Q: How does a small helical binder grip a surface that mixes greasy side chains, charged groups and exposed backbone? It has to cover the first while finding partners for any polar atoms it takes out of water. The target here is a GFA family protein from Gammaproteobacteria.

Target sequence: MKGKCLCQRVTIEVADNSNFDACHCNKCRRWGSGPFLSIDCGSDVTINGNEHISRYQSSKFAERGFCSYCGTHLFYYFIAAEEYFLSLGIIEADIDFNFNCQIFFDKKPDYYQFADSTQVLTEQEVYESFDLVDNIHNIDDL

Starting minibinder, 81 residues: GFSPRMLDILSRIEARNAAMDPDDLEARRQVIMQYISLREVYFGPKNVADMPGMDELEKKSKEELIAILEEAIARLRRLMQ

Structure prediction before any mutation:
């Protein structure tokens, strides 16, 4: 499947994955004015127009990538593992996406709610489920 | 015991470090951040509070980056003992 920024200067190609999660943490909401909907795309990511990507190190373990021309938010990047979590909103694919999980649910403000019935995980439950935080949707709130 | 995922990530970082062009300073900065990132995720933020971010690393000389990398590796090894 293929993702594009609004101006199309950046394109990103990844293997098909229909599962997406929503992260409600403070950093995600500040970055995009809402939860970050993303797909775990691993390390096997082909980027065209990389010279048009700005990377902001939002913590010592993660970067957030966006198009330097149009501002489209592209991904969260887990530095240790070189793993990309692509914004669902940039993906152009004719597949049935599955809303898999809401993480950092204890950080979700009361002014919105998804109608979908999903598994939810608090920050602590994310840590516990991976026994030392294995999957880095985790935004450091410390 | 350490998680299989942590050990797999560490093995990949070690392989990248061993294969790295010694004159590629950007690659060296990236490997430093991978070690720091792994330590924060698996040992908590207190264990990286005094370590640099990428913006600081961009200002370092080759000799400073070598020393920072050696310290990052040594600190991780001490935590794993």
């Amino acid at each position: 499947m293929k993702g594009k920024c609004l101006c199309q200067r950046v394109t990103i190609e990844v293997a098909d994955n229909s599962n997406f999660d929503a992260c409600h943490c403070n950093k995600c909401r500040r970055w995009g004015s809402g939860p970050f909907l993303s797909i775990d795309c691993g390390s096997d990511v082909t980027i065209n127009g990389n010279e048009h990507i700005s990377r902001y190190q939002s913590s010592k373990f993660a970067e957030r990538g966006f198009c330097s021309y149009c501002g489209t938010h592209l991904f969260y990047y887990f530095i240790a593992a070189e793993e990309y979590f692509l914004s669902l909103g940039i993906i152009e694919a004719d597949i049935d996406f599955n809303f898999n999980c809401q993480i950092f649910f204890d950080k979700k403000p009361d002014y919105y709610q998804f109608a979908d019935s999903t598994q939810v995980l608090t920050e602590q439950e994310v840590y516990e489920s991976f026994d030392l935080v294995d999957n880095i949707h985790n935004i450091d709130d410390l | 015991g350490f998680s299989p995922r942590m050990l797999d990530i560490l093995s990949r970082i070690e392989a990248r470090n061993a294969a790295m062009d010694p004159d590629d300073l950007e690659a060296r900065r990236q490997v430093i951040m991978q070690y720091i990132s792994l330590r924060e995720v698996y040992f908590g933020p207190k264990n990286v509070a005094d370590m640099p971010g990428m913006d600081e690393l961009e200002k370092k000389s080759k000799e400073e980056l070598i020393a920072i990398l050696e310290e990052a590796i040594a600190r991780l090894r001490r935590l794993m003992q």

A: Each mutant is compared with the reference, the best design up to that point. Every structure and binding outcome here is predicted, not measured.

Q: Binder Gln34 lies against target Ile79, Ala80 and Glu82, hydrogen bonding to Glu82 and the Ala80 backbone. Binder Arg77 has no lasting contact. Does Q34A/R77E hold the target more tightly?

A: Seemingly not; its predicted grip loosens greatly, and no reliable bound arrangement emerges. Losing the glutamine's bonds is a plausible cause, though this mutant cannot separate the swaps.

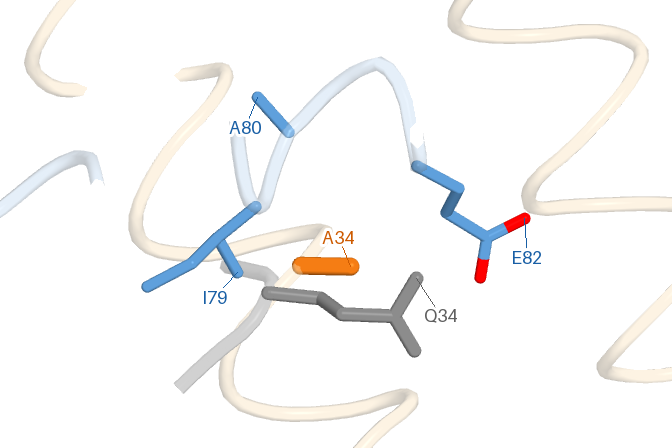
Q34A beside target Ile79, Ala80 and Glu82, with the old side chain gray, the new one orange and target residues blue. Here and below, any dashes link polar atoms that lie close in one sampled model; only those that persist from model to model count as bonds in the text.

Q: Binder Glu40 rests on target Phe61. Is it correct that E40Y outperforms the reference?

A: Correct; it is predicted to bind better, and becomes the reference. Tyr40 touches target Lys60 as well as Phe61. An aromatic ring probably suits the phenyl group and lysine's hydrocarbon stem better than a carboxylate does.

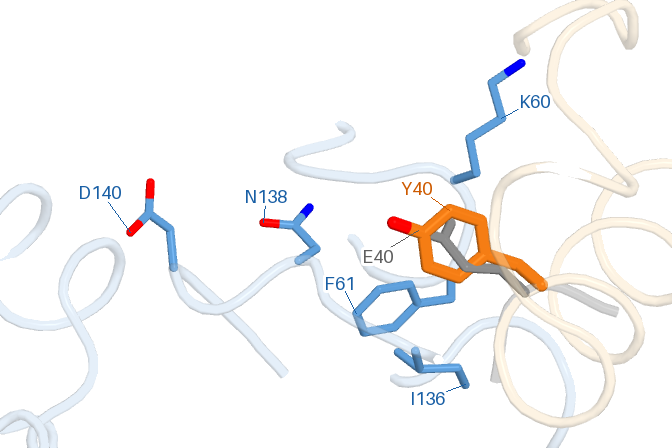
E40Y with target Lys60, Phe61, Ile136, Asn138 and Asp140.

Q: Binder Arg16 leans on target Glu82 and forms a salt bridge with it. Does R16A bind more tightly or more loosely?

A: Far more loosely, by prediction. Ala16 has no stable contact, which suggests that the charge pair matters.

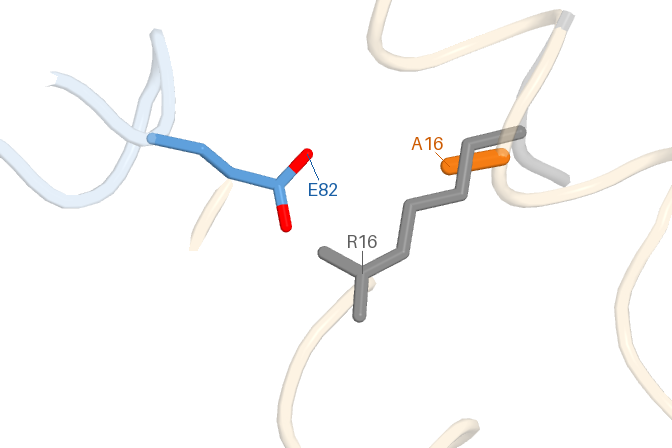
R16A with target Glu82.

Q: Binder Ser37 nestles against target Phe61, Ile79 and Ala80, hydrogen bonding to the Phe61 and Ala80 backbones. Binder Tyr40 covers target Lys60 and Phe61. After S37D/Y40M, how well does it bind?

A: Probably far less well, and the prediction finds no convincing placement. Burying a charged aspartate in the serine's space could be costly, but losing the ring may also contribute.

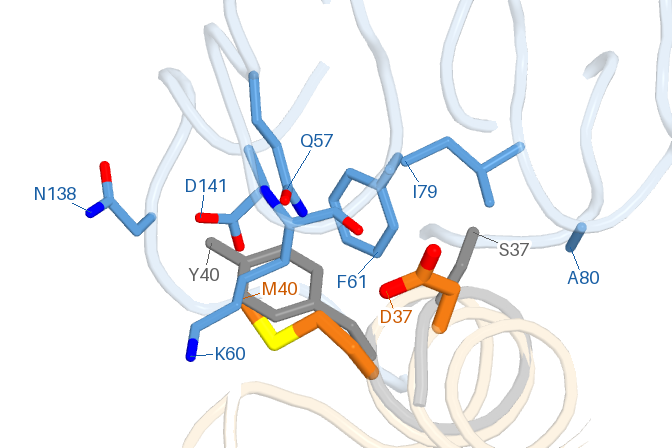
S37D/Y40M with target residues including Lys60, Phe61, Ile79 and Ala80.

Q: Does R16Q, replacing the binder arginine paired with target Glu82, reduce affinity?

A: Yes, it reduces predicted affinity. Gln16 hydrogen bonds to Glu82, and binder Gln30 gains a bond to target Tyr77, but binder Arg12 loses its bond to the target's Ala81 backbone. The penalty is milder than with alanine, so a neutral hydrogen bond may partly replace the salt bridge.

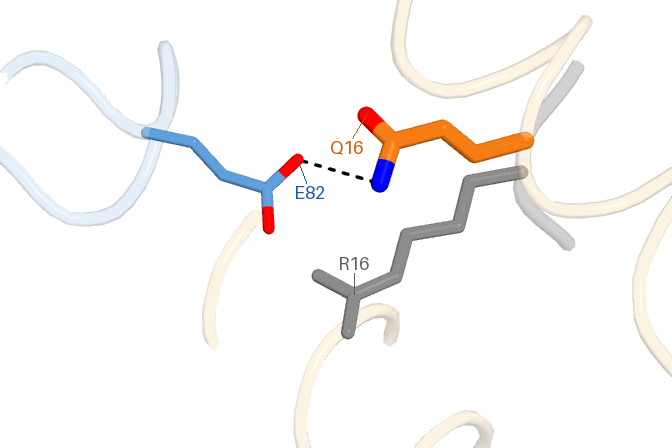
R16Q with target Glu82.

Q: Binder Ile36 sits against target Lys60. What is the net effect of I36E?

A: A large net loss in predicted binding. Glu36 finds no steady partner, despite the lysine's opposite charge. Binder Met51 settles against Lys60, while hydrogen bonds from binder Ser37 to target Phe61 and binder Met54 to target Gln57 disappear. This position seems to need a nonpolar fit against the lysine.

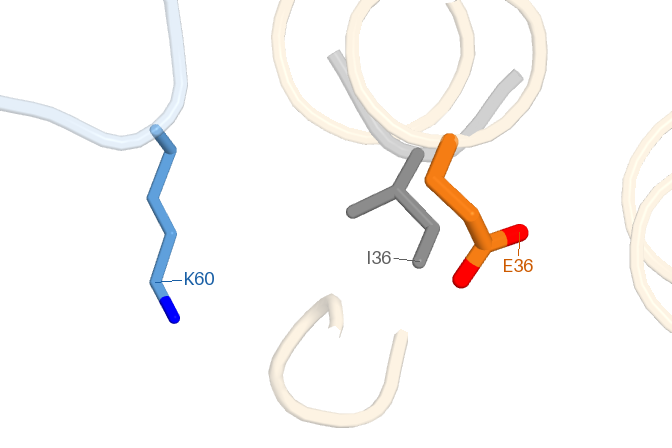
I36E with target Lys60.

Q: Binder Phe43 only grazes target Val133 and Asn135. Does F43L hold on more tightly?

A: Seemingly not; its modelled grip is much looser. Leu43 still brushes Asn135, and binder Met6 gains contact with target Leu132. These small changes do not explain the loss.

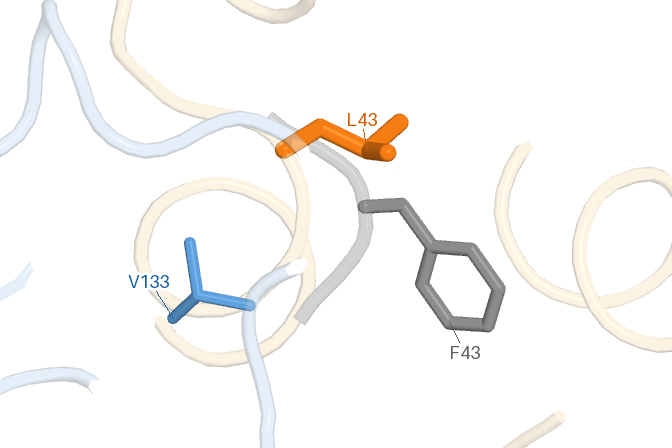
F43L with target Val133.

Q: Binder Val41 presses on target Phe61, Phe78 and Leu132, while Gly53, in a binder loop, skims target Gln57. Is it correct that V41G/G53N outperforms the reference?

A: Correct; predicted binding improves, and both swaps join E40Y in the reference. Gly41 makes a backbone-to-backbone hydrogen bond with target Val133, while Asn53 still just skims Gln57. Binder Ile9 and Ile13 gain contact with target Phe78 and Ala80, respectively. Removing the valine side chain may let the backbones approach, although neither swap is isolated.

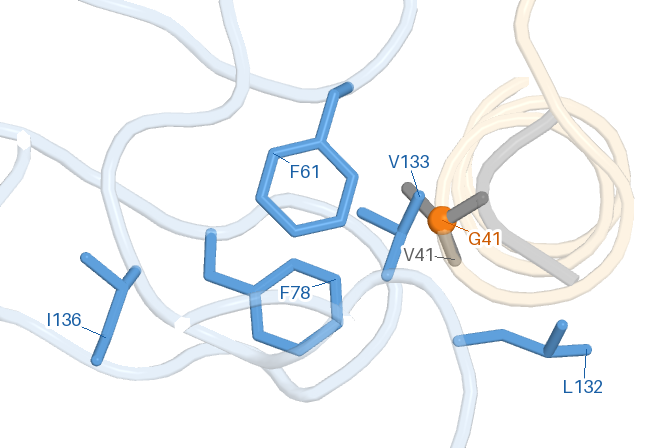
V41G with target Phe61, Phe78, Leu132, Val133 and Ile136.

Q: Binder Ser11, in helix 1, and Arg28, in helix 2, make no consistent target contact. Does S11E/R28L bind more tightly or more loosely?

A: Much more loosely, in the prediction. Neither new side chain engages the target, yet binder Gly41 loses its bond to target Val133, and binder Val48 stops nestling against target Lys60. The effect is presumably indirect.

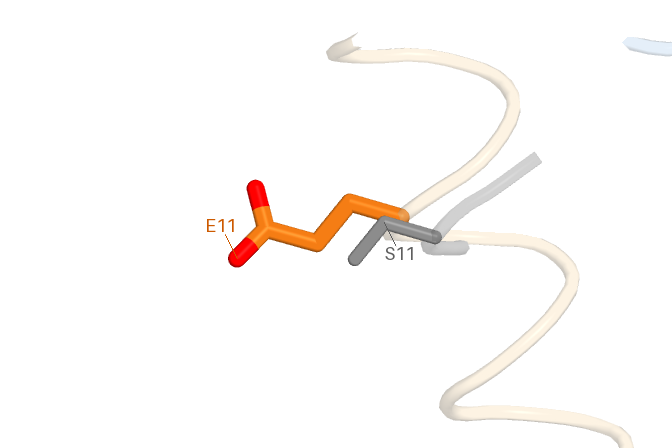
S11E, with no target residue near enough to draw.

Q: Binder Glu26 has no regular target partner, and Met54, in helix 3, bonds through its backbone to target Gln57. After E26D/M54Y, how well does it bind?

A: Less well than before, by prediction. Tyr54 keeps the backbone bond and Asp26 stays unengaged. Binder Pro45 picks up target Ile139, but binder Gly41 loses its bond to target Val133. That may account for the decline, though either swap could be responsible.

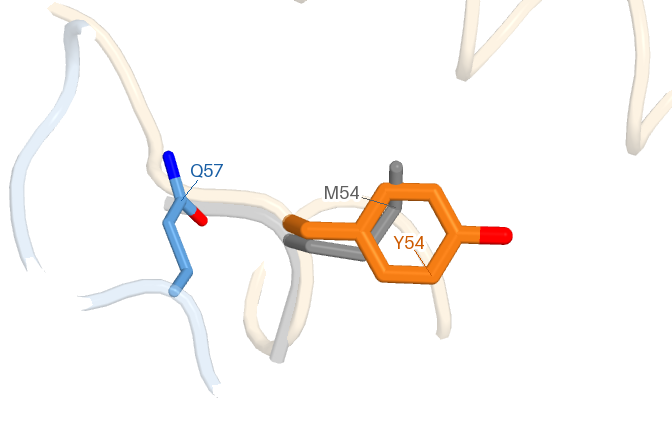
M54Y with target Gln57.

Q: Does R28L alone, at a binder position with no stable target contact, reduce affinity?

A: Yes, computed affinity falls. Leu28 makes no lasting contact either, so the interface offers no explanation. The drop is smaller than with S11E/R28L, suggesting that S11E adds harm in that pair.

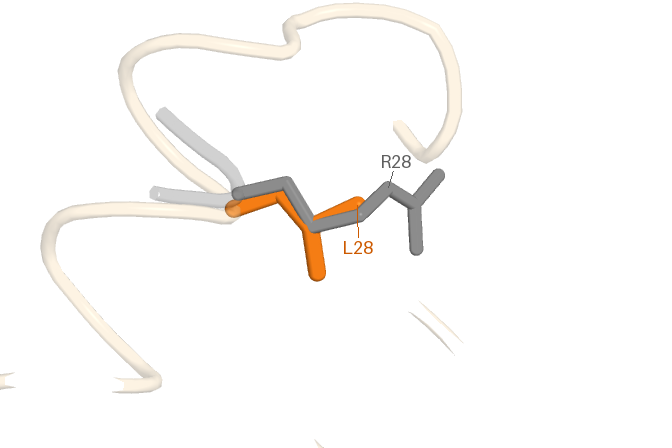
R28L, with no target residue near enough to draw.

Q: Binder Gly41 bonds to the backbone of target Val133, and binder Asn53 grazes target Gln57. What is the net effect of G41A/N53D?

A: A net loss in predicted binding. Ala41 touches target Phe61 and Phe78 but lacks the Val133 bond, and Asp53 brushes target Gln57 and Lys60. Binder Ile13 and Ser37 lose packing against target Ala80 and Phe61, respectively, and binder Val48 loses its bond to Lys60. Even a methyl may hold the backbones apart, as valine seems to, though the added charge could also matter.

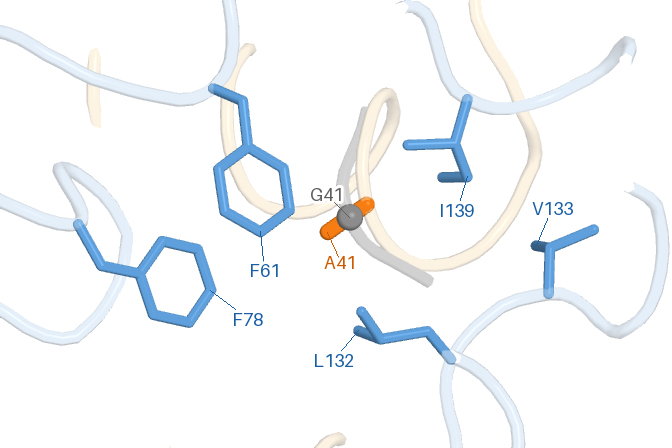
G41A with target Phe61, Phe78, Leu132, Val133 and Ile139.

Q: Q34A alone removes the binder amide that bonds to target Ala80 and Glu82. Does this mutant hold on more tightly?

A: Seemingly not; its predicted grip weakens sharply, leaving no trustworthy complex. This swap is enough to do that without R77E, which points to Gln34 as an anchor.

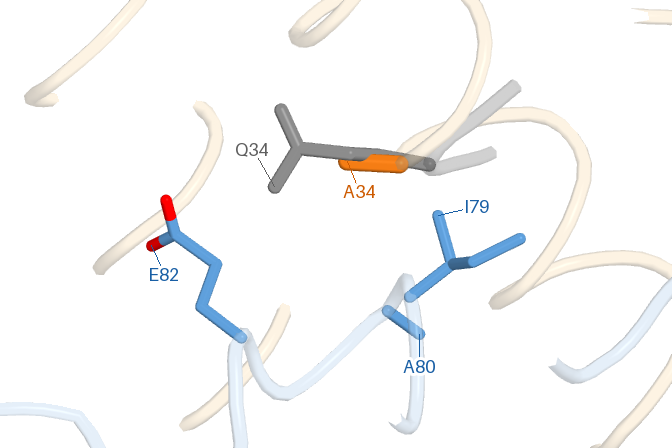
Q34A with target Ile79, Ala80 and Glu82.

Q: Binder Ile13 touches target Ala80, and binder Ile36 touches target Lys60. Is it correct that I13V/I36L outperforms the reference?

A: Incorrect; it is predicted to underperform badly. Val13 hardly reaches Ala80, Leu36 has no steady contact, and the binder shifts. Binder Ser37 gives up its bonds to the target's Phe61 and Ala80 backbones for one to Lys60, which binder Pro45 and Met51 also engage in new ways. Side-chain shape apparently matters beyond greasiness, at one position or both.

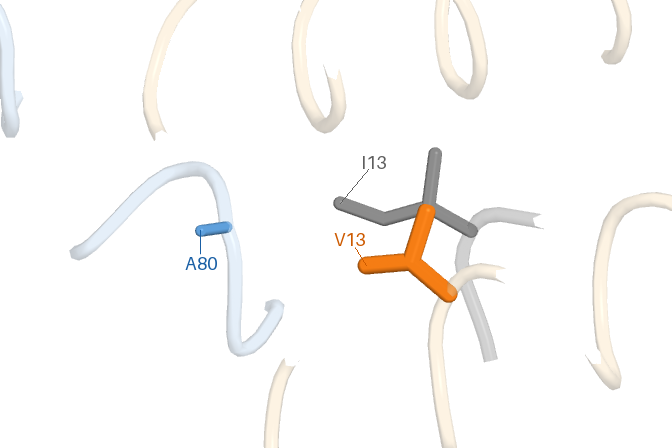
I13V with target Ala80.

Q: Q34W puts an indole where the binder's glutamine meets target Ile79, Ala80 and Glu82. Is binding tighter or looser?

A: Far looser, by prediction, with no dependable bound structure. Since both alanine and tryptophan fail, the site probably needs glutamine's particular reach and hydrogen bonding.

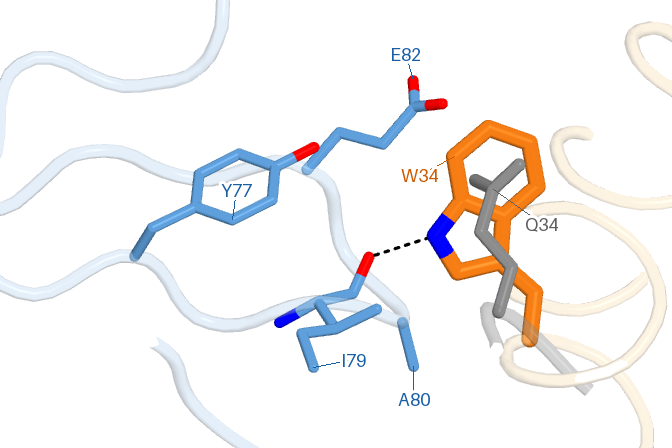
Q34W with target Tyr77, Ile79, Ala80 and Glu82.

Q: Binder Arg12 bonds to the backbone of target Ala81, and binder Ile13 rests on target Ala80. After R12L/I13F, how well does it bind?

A: Probably far less well; the prediction cannot place it with confidence. Leucine cannot make arginine's side-chain hydrogen bond, and phenylalanine may crowd Ala80, but their separate effects are unknown.

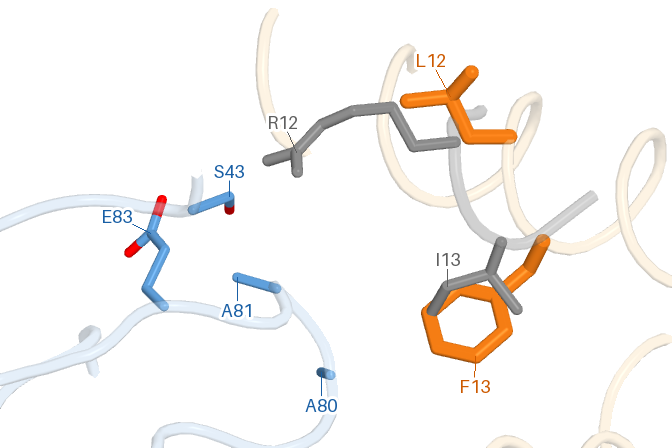
R12L/I13F laid onto the earlier design's pose, with target Ser43, Ala80, Ala81 and Glu83.

Q: Binder Arg39, in helix 2, has no persistent target contact. Does R39I reduce affinity?

A: No, it raises predicted affinity, and the swap is kept. Ile39 also lacks a steady contact. Binder Met33 now lies against target Lys60, while binder Val48 loses its packing there. A subtle adjustment of the helix is possible, but the contacts do not establish a cause.

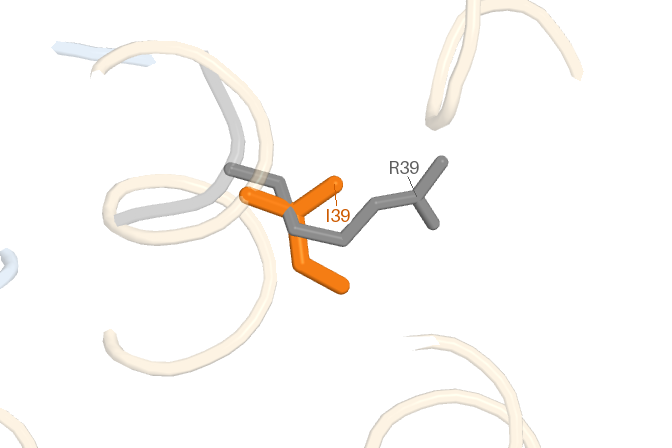
R39I, with no target residue near enough to draw.

Q: Which design is best overall?

A: The one carrying R39I/E40Y/V41G/G53N, which is predicted to bind far better than the start.

Its sequence: GFSPRMLDILSRIEARNAAMDPDDLEARRQVIMQYISLIYGYFGPKNVADMPNMDELEKKSKEELIAILEEAIARLRRLMQ

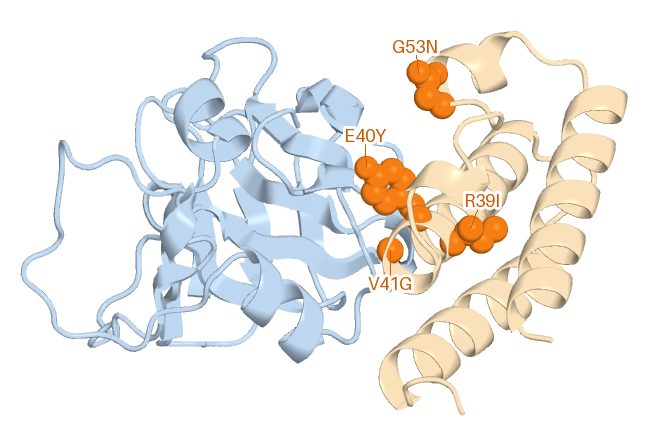
The whole final complex, with the target pale blue, the binder pale orange and side chains that differ from the start as orange spheres.

Q: What does this target want from a binder?

A: The predictions favor precise polar contacts amid nonpolar packing. On binder helix 2, that means Gln34's amide bonding to target Ala80 and Glu82, and Ser37's small hydroxyl reaching the target backbone. They also favor a branched Ile36 and an aromatic Tyr40 against target Lys60, with the ring covering target Phe61. Binder Gly41, introduced together with Asn53, appears to make room for a backbone bond to target Val133.

On binder helix 1, the favored design pairs a positive Arg16 with target Glu82, and Arg5 and Arg12 with target Glu83, while Ile9 and Ile13 cover the patch around target Ala80. The binder loop after helix 2 holds target Lys60 through backbone atoms.

The predictions argue against shrinking or enlarging binder Gln34, neutralizing Arg16 or making position 36 acidic. Paired swaps also cast doubt on an acid at 37 and a side chain at 41. Finally, binder positions with little or no contact still count: phenylalanine is favored over leucine at 43, arginine over leucine at 28, and isoleucine over arginine at 39.